Reading a nanobody interface with ThiamineS

The starting design is a 124-residue nanobody modelled against the ThiamineS protein of Dethiobacter alkaliphilus. All structures and binding effects here are predictions and may be mistaken.

Target: MSEMQAVEIRCFGKLRRVHDERQWPVPYYYTIKKECSAAELVQMLNLSEEEVEAVFINGNVTALEKGRIKPGDRVGIIPFGTPGAVRLLLGIKQPQKE

Starting binder: EVQLVESGGGLVRAGGSLRLSCAASLRTFSRIILAMGWFRQDPGKEREFVAAITWFGNSTSYPDSVKGRFTISKDNARNAVYLQMNNLKPEDTAVYYCAVLVDDPDLGGFTIYWGQGTQVTVSS

Predicted complex (target, then binder):
Amino acid sequence: MSEMQAVEIRCFGKLRRVHDERQWPVPYYYTIKKECSAAELVQMLNLSEEEVEAVFINGNVTALEKGRIKPGDRVGIIPFGTPGAVRLLLGIKQPQKE
Amino acid sequence: EVQLVESGGGLVRAGGSLRLSCAASLRTFSRIILAMGWFRQDPGKEREFVAAITWFGNSTSYPDSVKGRFTISKDNARNAVYLQMNNLKPEDTAVYYCAVLVDDPDLGGFTIYWGQGTQVTVSS
């Protein structure tokens, strides 16, 4: 029986509404039993991968397809359409699309 | 609700150095700093990104125009960010603005607060 460690979830930008709509505190603590991918976490949270550009894991921005999330991690969910100044401050590379 | 105090600007000869400082004053309850950084602007031109540092990591970013000459650093305990500017050139002349990116649940997500700006002038 492990003492489950929650993942600390913050949805950013336009996805911030998820916290309000679902009555999640900020941050929201979500229990996972073992390491998962960022894409798996997004699906477990009932978020669309089409709306999520990247994740913030323990202070580092990582592409959705590359991220690994462990129990106890701090995760920020970063949407597509984030304003340019916000993207620059977070260090998100511009998408290839014009 | 968030106030920024910038300092360190001034007049310097080309090749010289300046160090900008910016401290953020936050109410303690729901606001989390995610990143801080610097932008600069000449009158009549668009604001240009200069440097950023993430708050709970240590990732820094710079455009090519300042990479290798400017260094951003932080002091998390004081909610402060610093920009060390070396080998200054006349084209670095601008008003430099501190920026703080916060997660503000009362405002529904990402919010950037801007300082009032500090003038940096680099003479030949």
């Amino acid at each position: 029986m492990s003492e489950m460690q929650a993942v600390e979830i913050r949805c950013f930008g336009k996805l911030r509404r998820v916290h309000d709509e679902r009555q999640w505190p900020v941050p929201y603590y979500y229990t996972i039993k073992k390491e998962c991918s960022a894409a798996e976490l997004v699906q477990m949270l009932n978020l669309s991968e089409e709306e999520v550009e990247a994740v913030f894991i323990n202070g580092n921005v990582t592409a959705l397809e590359k991220g690994r999330i462990k129990p106890g991690d701090r995760v920020g969910i970063i949407p597509f359409g984030t304003p340019g100044a916000v993207r620059l401050l977070l260090g998100i590379k511009q998408p290839q699309k014009e | 609700e968030v106030q920024l105090v910038e300092s360190g600007g001034g007049l310097v000869r080309a090749g010289g150095s300046l160090r900008l400082s910016c401290a953020a004053s936050l109410r303690t309850f729901s606001r989390i700093i995610l990143a801080m950084g610097w932008f600069r602007q000449d009158p009549g031109k668009e604001r240009e990104f200069v440097a950023a540092i993430t708050w709970f990591g240590n990732s820094t970013s710079y455009p090519d125009s300042v990479k290798g000459r400017f260094t951003i650093s932080k002091d998390n305990a004081r909610n402060a960010v610093y920009l060390q500017m070396n080998n200054l050139k006349p084209e670095d002349t601008a008003v430099y603005y501190c920026a703080v990116l916060v997660d503000d649940p009362d405002l529904g997500g990402f919010t950037i607060y801007w300082g009032q700006g500090t003038q940096v002038t680099v003479s030949s």

Residues are numbered sequentially along each chain, not by an antibody scheme. The binder gathers A35, F39, F49, A52, A99, L101 and I112 around a hydrophobic target helix carrying A85, V86, L88, L89 and L90. Its L34, D103 and F110 meet target F12, and D103 also pairs with target R10 and R16. In CDR2, T54 and S59 hydrogen-bond to target G59 and N60. Mutations are always in the binder, and each variant is built on and compared with the reference, the best design so far.

Q: What does F56E/S61N do in CDR2?

A: The predicted effect is positive, and this becomes the reference. Binder F56 only grazed target N58, G59 and R74, whereas E56 forms a salt bridge with R74. N61 reaches the backbone of target L88 with a hydrogen bond that serine lacked, and binder G57 gains a backbone bond to target G59. Turning loose contacts into polar pairs probably helps, though the mutations share the credit.

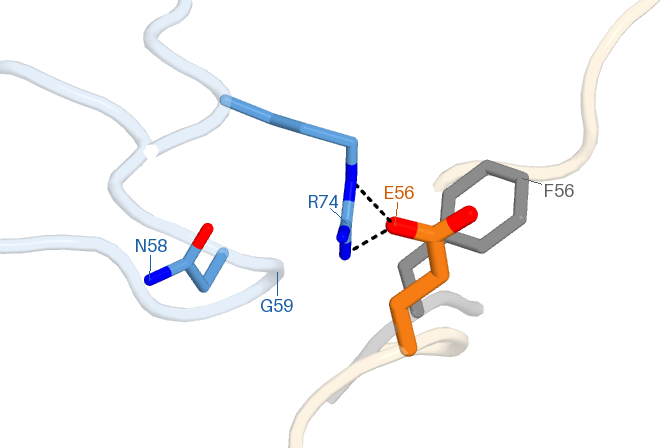
F56E beside target N58, G59 and R74, with the old side chain gray, the new one orange and target residues blue. In every panel, a dashed line is a polar contact in that particular model; the description keeps to bonds found in a majority of the models.

Q: How does N61Y/D103S/F110Y compare?

A: It ranks worse. Y61 trades the bond to target L88 for contacts with L90 and G91. In CDR3, S103 gives up aspartate's salt bridge with target R16 and its packing on F12, while Y110 loses target L90. Binder L34 also leaves target F12, so weaker coverage of that ring may contribute.

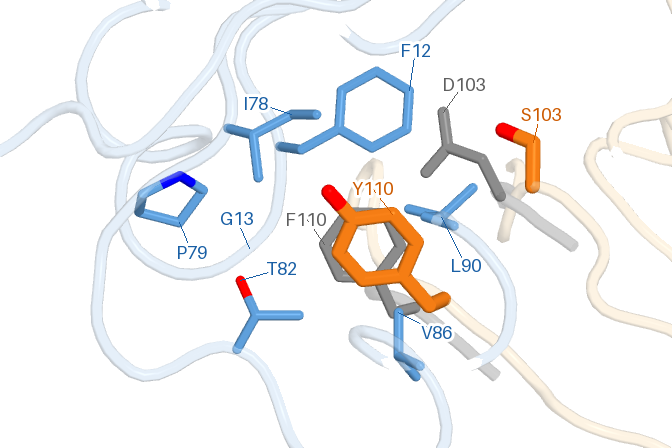
F110Y and D103S with target F12, T82, V86 and L90.

Q: What happens with L34A/F110R?

A: The predicted effect is strongly negative. L34, in CDR1, and F110 both lay against target F12, with F110 also covering T82, V86 and L90. The variant has no reliable docked position, so new contacts cannot be read. Shrinking one hydrophobic side chain and charging the other plausibly spoils this greasy patch.

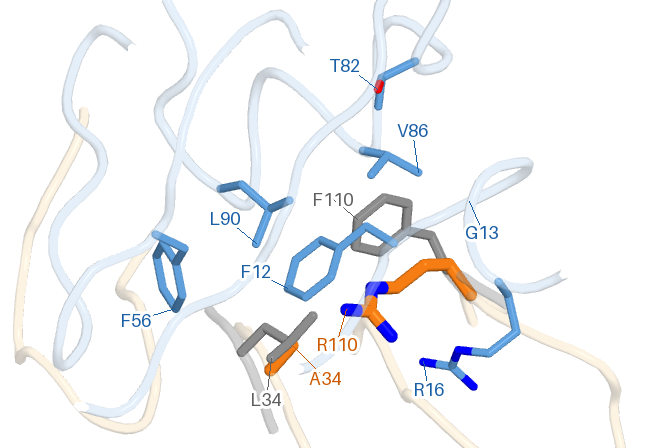
F110R and L34A near target F12, V86 and L90.

Q: And E56W/G57H/I112H?

A: Predicted affinity is lower. W56 rests on target R10 and F12 but forfeits the R74 salt bridge, and H57 replaces the backbone bond to target G59 with packing. In CDR3, the more polar H112 only skims the target helix, where isoleucine fitted against A85, V86 and L89. New contacts with target P95 apparently do not compensate.

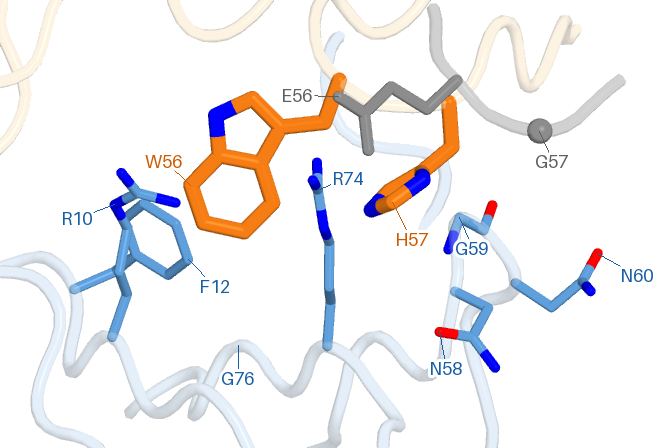
E56W and G57H with target R10, F12, N58, G59 and R74.

Q: Where does I32T/L101Y/D103S rank?

A: It ranks worse than the reference. Position 32, in CDR1, gives up only a faint touch on target R10. Y101 keeps target V86 and L90 but loses L89, as does binder A99 nearby. S103 again abandons target F12 and R16. Either the thinner helix packing or the missing charge could be responsible.

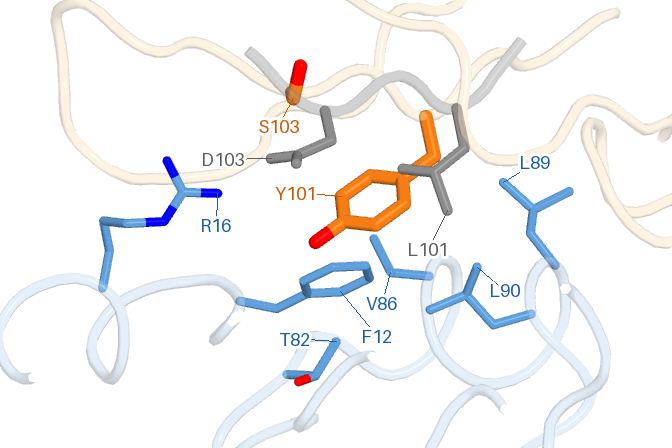
L101Y and D103S with target F12, R16, V86, L89 and L90.

Q: What comes of P105E/G109D/F110L in CDR3?

A: Predicted affinity is higher, and all three mutations carry forward. Proline hardly met target R16, while E105 bonds to it through the backbone and forms a salt bridge with target R10. D109, like the glycine, has no lasting contact. L110 keeps target F12 and V86 but releases T82 and L90. The acid among arginines is the likeliest benefit, although it is not tested alone.

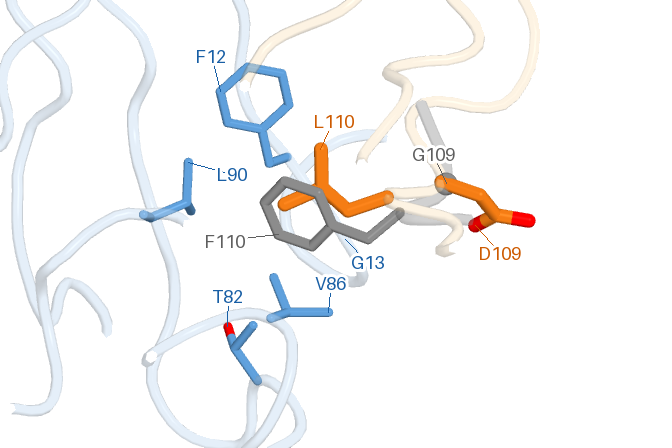
F110L and G109D with target F12, G13, T82, V86 and L90.

Q: What is the effect of N58G/N61S/L107A?

A: The predicted effect is negative. Binder N58 and L107 had only marginal contacts, which disappear. N61, however, was bonding to the backbone of target L88 and K93 and leaning on P95, and the shorter serine merely brushes G91. The links from binder S59 to target N60 and from E105 to target R10 also go.

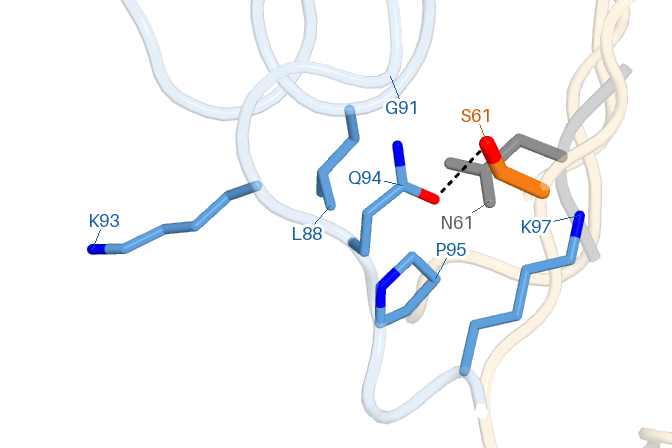
N61S with target L88, G91, K93 and P95.

Q: How does T54S/L110Y fare?

A: This variant ranks worse. Binder T54 packed on target F56 and bonded to the G59 backbone, and serine, lacking the methyl group, holds neither. Y110 adds target G13 and T82 to leucine's contacts, so touching more residues at one position does not ensure a better design.

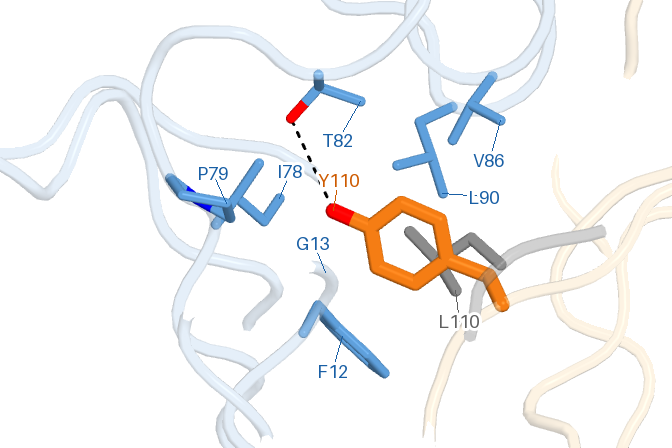
L110Y with target F12, G13, T82 and V86.

Q: What about N61S/I112V?

A: Predicted affinity is lower. S61 again drops the bonds to target L88 and K93, and binder T54 and S59 lose target F56 and N60, respectively. V112 keeps target V86 and L89, while binder W114 picks up the A85 contact it releases. The losses therefore seem to centre on CDR2.

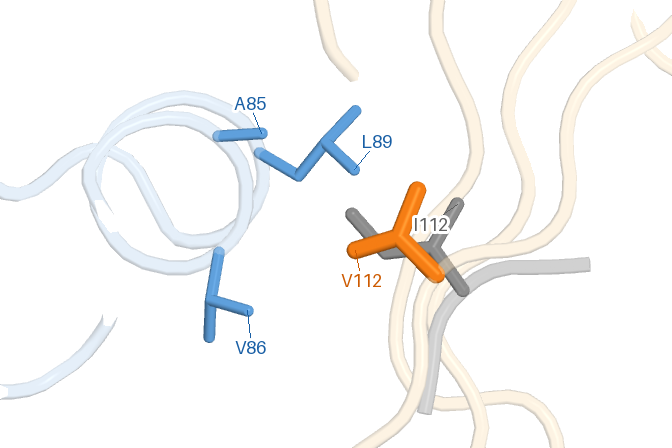
I112V with target A85, V86 and L89.

Q: What follows from G37R/L101F/L110F?

A: It ranks far worse, with no dependable pose. Binder G37 sat just at target L89, L101 lay on V86, L89 and L90, and L110 on F12 and V86. All three grow, so crowding is plausible. F110 was accommodated earlier, which puts more suspicion on the other two.

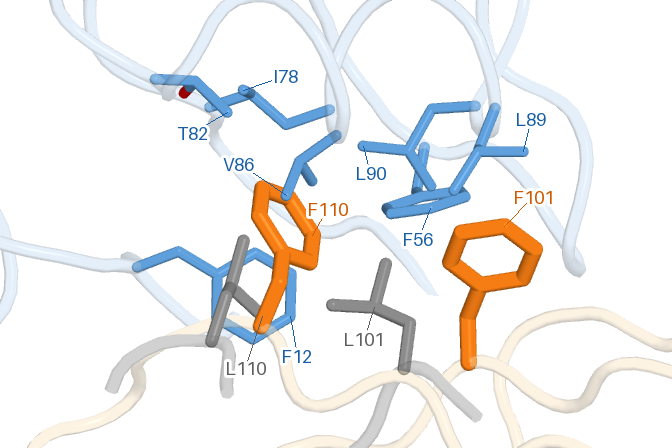
L110F and L101F near target F12, V86, L89 and L90.

Q: And N61S/L107A by themselves?

A: The predicted effect is negative. S61 loses the backbone bonds to target L88 and K93, A107 leaves target R16, and binder E105 parts from target R10. The earlier decline with this pair evidently did not require N58G. Every return to S61 has ranked worse, though always alongside other mutations.

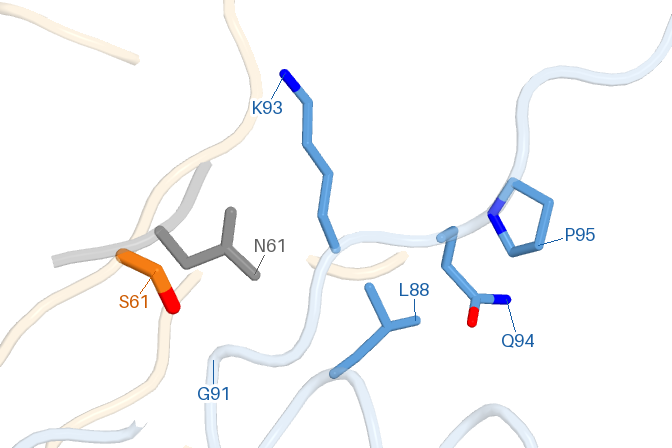
N61S beside target L88, G91, K93 and P95.

Q: What does A35V/G108Y/I112V change?

A: It ranks better and becomes the reference. G108 offered just a backbone bond to target G13. Y108 makes its backbone bond with target K14, lies against R16, R17 and D20, and hydrogen-bonds to D20. Tyrosine suits such a site, with a ring for arginine's flat group and a hydroxyl for the acid. V35 and V112 preserve their predecessors' helix contacts, so Y108 is the probable driver.

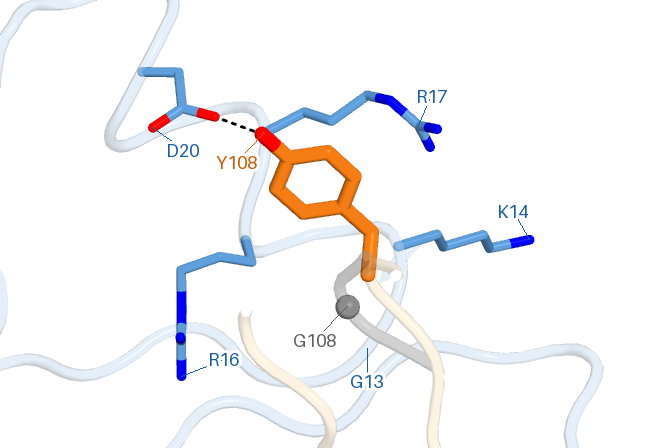
G108Y with target G13, K14, R16, R17 and D20, the old binder laid onto the new pose.

Q: How does N58G/D109N compare?

A: Predicted affinity is higher, and both mutations are kept. Binder G58 loses a backbone bond to target N60, N109 stays only loosely near target G13 and K14, and binder E105 loses its hold on target R16. The contacts do not explain the gain.

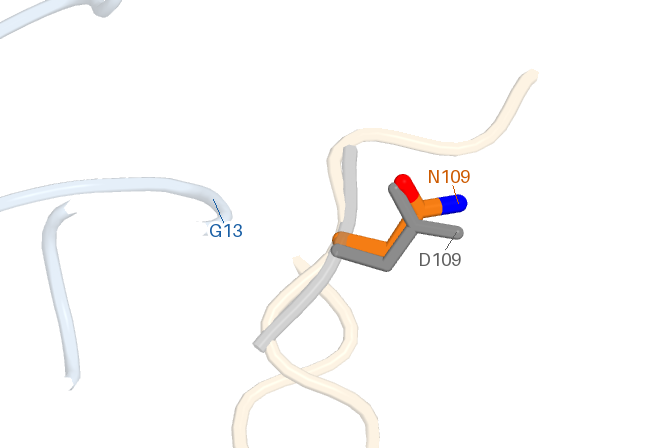
D109N beside target G13.

Q: What happens with G37W/E56D/G58Q?

A: The predicted effect is strongly negative. D56 retains the salt bridge with target R74, and Q58 finds no stable partner. W37 reaches target I92, but the binder shifts: V35 loses target L89, and F39 loses A85 and L89. As with arginine, a large side chain at 37 may leave too little room for the helix.

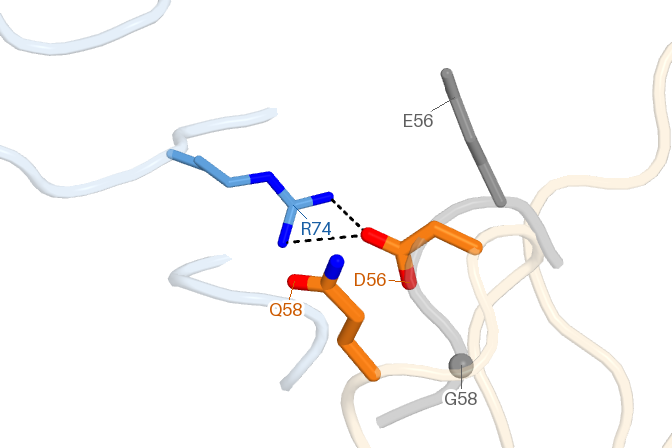
E56D and G58Q with target R74, the old binder laid onto the new pose.

Q: What does I32E/L34Y do in CDR1?

A: It ranks far worse. I32 now packs on target R10, and glutamate loses that contact without forming a salt bridge. Y34 meets target F12 and F56 as leucine did, but backbone bonds involving binder G57, S59 and D103 vanish. The added bulk may disturb neighbouring loops, and D103 regaining target R16 does not rescue the design.

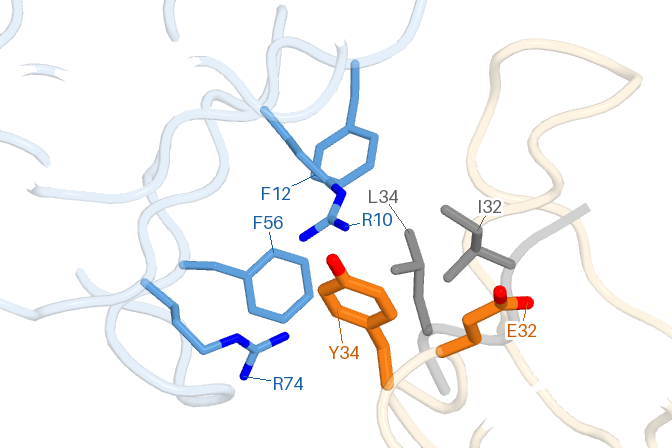
L34Y and I32E with target R10, F12, F56 and R74.

Q: What is the result of E56A/Y108W?

A: Predicted affinity is much lower. A56 cannot pair with target R74. W108 still covers target R16, R17 and D20, but lacks tyrosine's bonds to D20 and the K14 backbone. Packing without those polar links appears insufficient, though the two mutations cannot be separated.

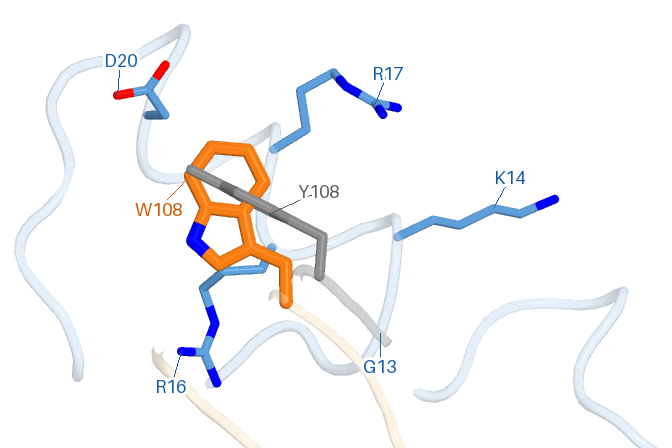
Y108W with target K14, R16, R17 and D20.

The best design overall is the N58G/D109N variant. It ranks far better than the start, has a confidently predicted interface, and carries A35V/F56E/N58G/S61N/P105E/G108Y/G109N/F110L/I112V.

Final binder: EVQLVESGGGLVRAGGSLRLSCAASLRTFSRIILVMGWFRQDPGKEREFVAAITWEGGSTNYPDSVKGRFTISKDNARNAVYLQMNNLKPEDTAVYYCAVLVDDEDLYNLTVYWGQGTQVTVSS

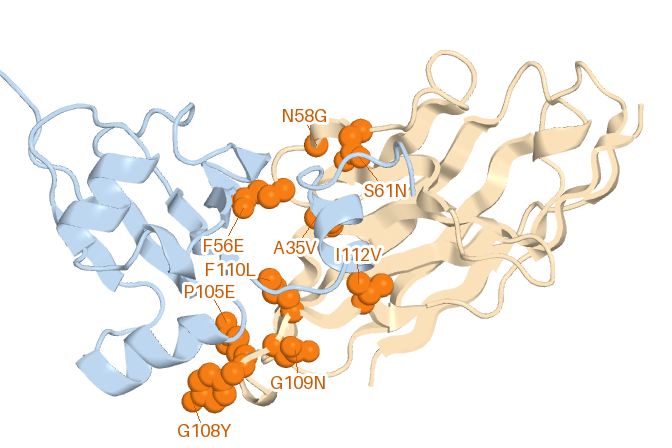
The whole final complex, with the target pale blue, the binder pale orange and side chains that differ from the start as orange spheres.

For this target, the predictions favor a hydrophobic core with polar partners around it. Binder V35, F39, F49, A52, L101 and V112 enclose the target helix from A85 to L90, with glycine at 37 leaving space. Leucines at binder 34 and 110 cover target F12, beside D103, and I32 rests on target R10.

Around the rim, they favor acids at binder 56 and 105 for target R74 and R10, tyrosine at 108 for target R16, R17 and D20, and T54, G57 and S59 for hydrogen bonds to target G59 and N60. Asparagine is favored at binder 61, although its earlier bonds are not among the final contacts.

The predictions disfavor bulk at binder 37, aromatic replacements at 34 and 101, charged or polar replacements in the hydrophobic core, and loss of the acids at 56 and 103. Since every variant combines mutations, each of these preferences is an inference.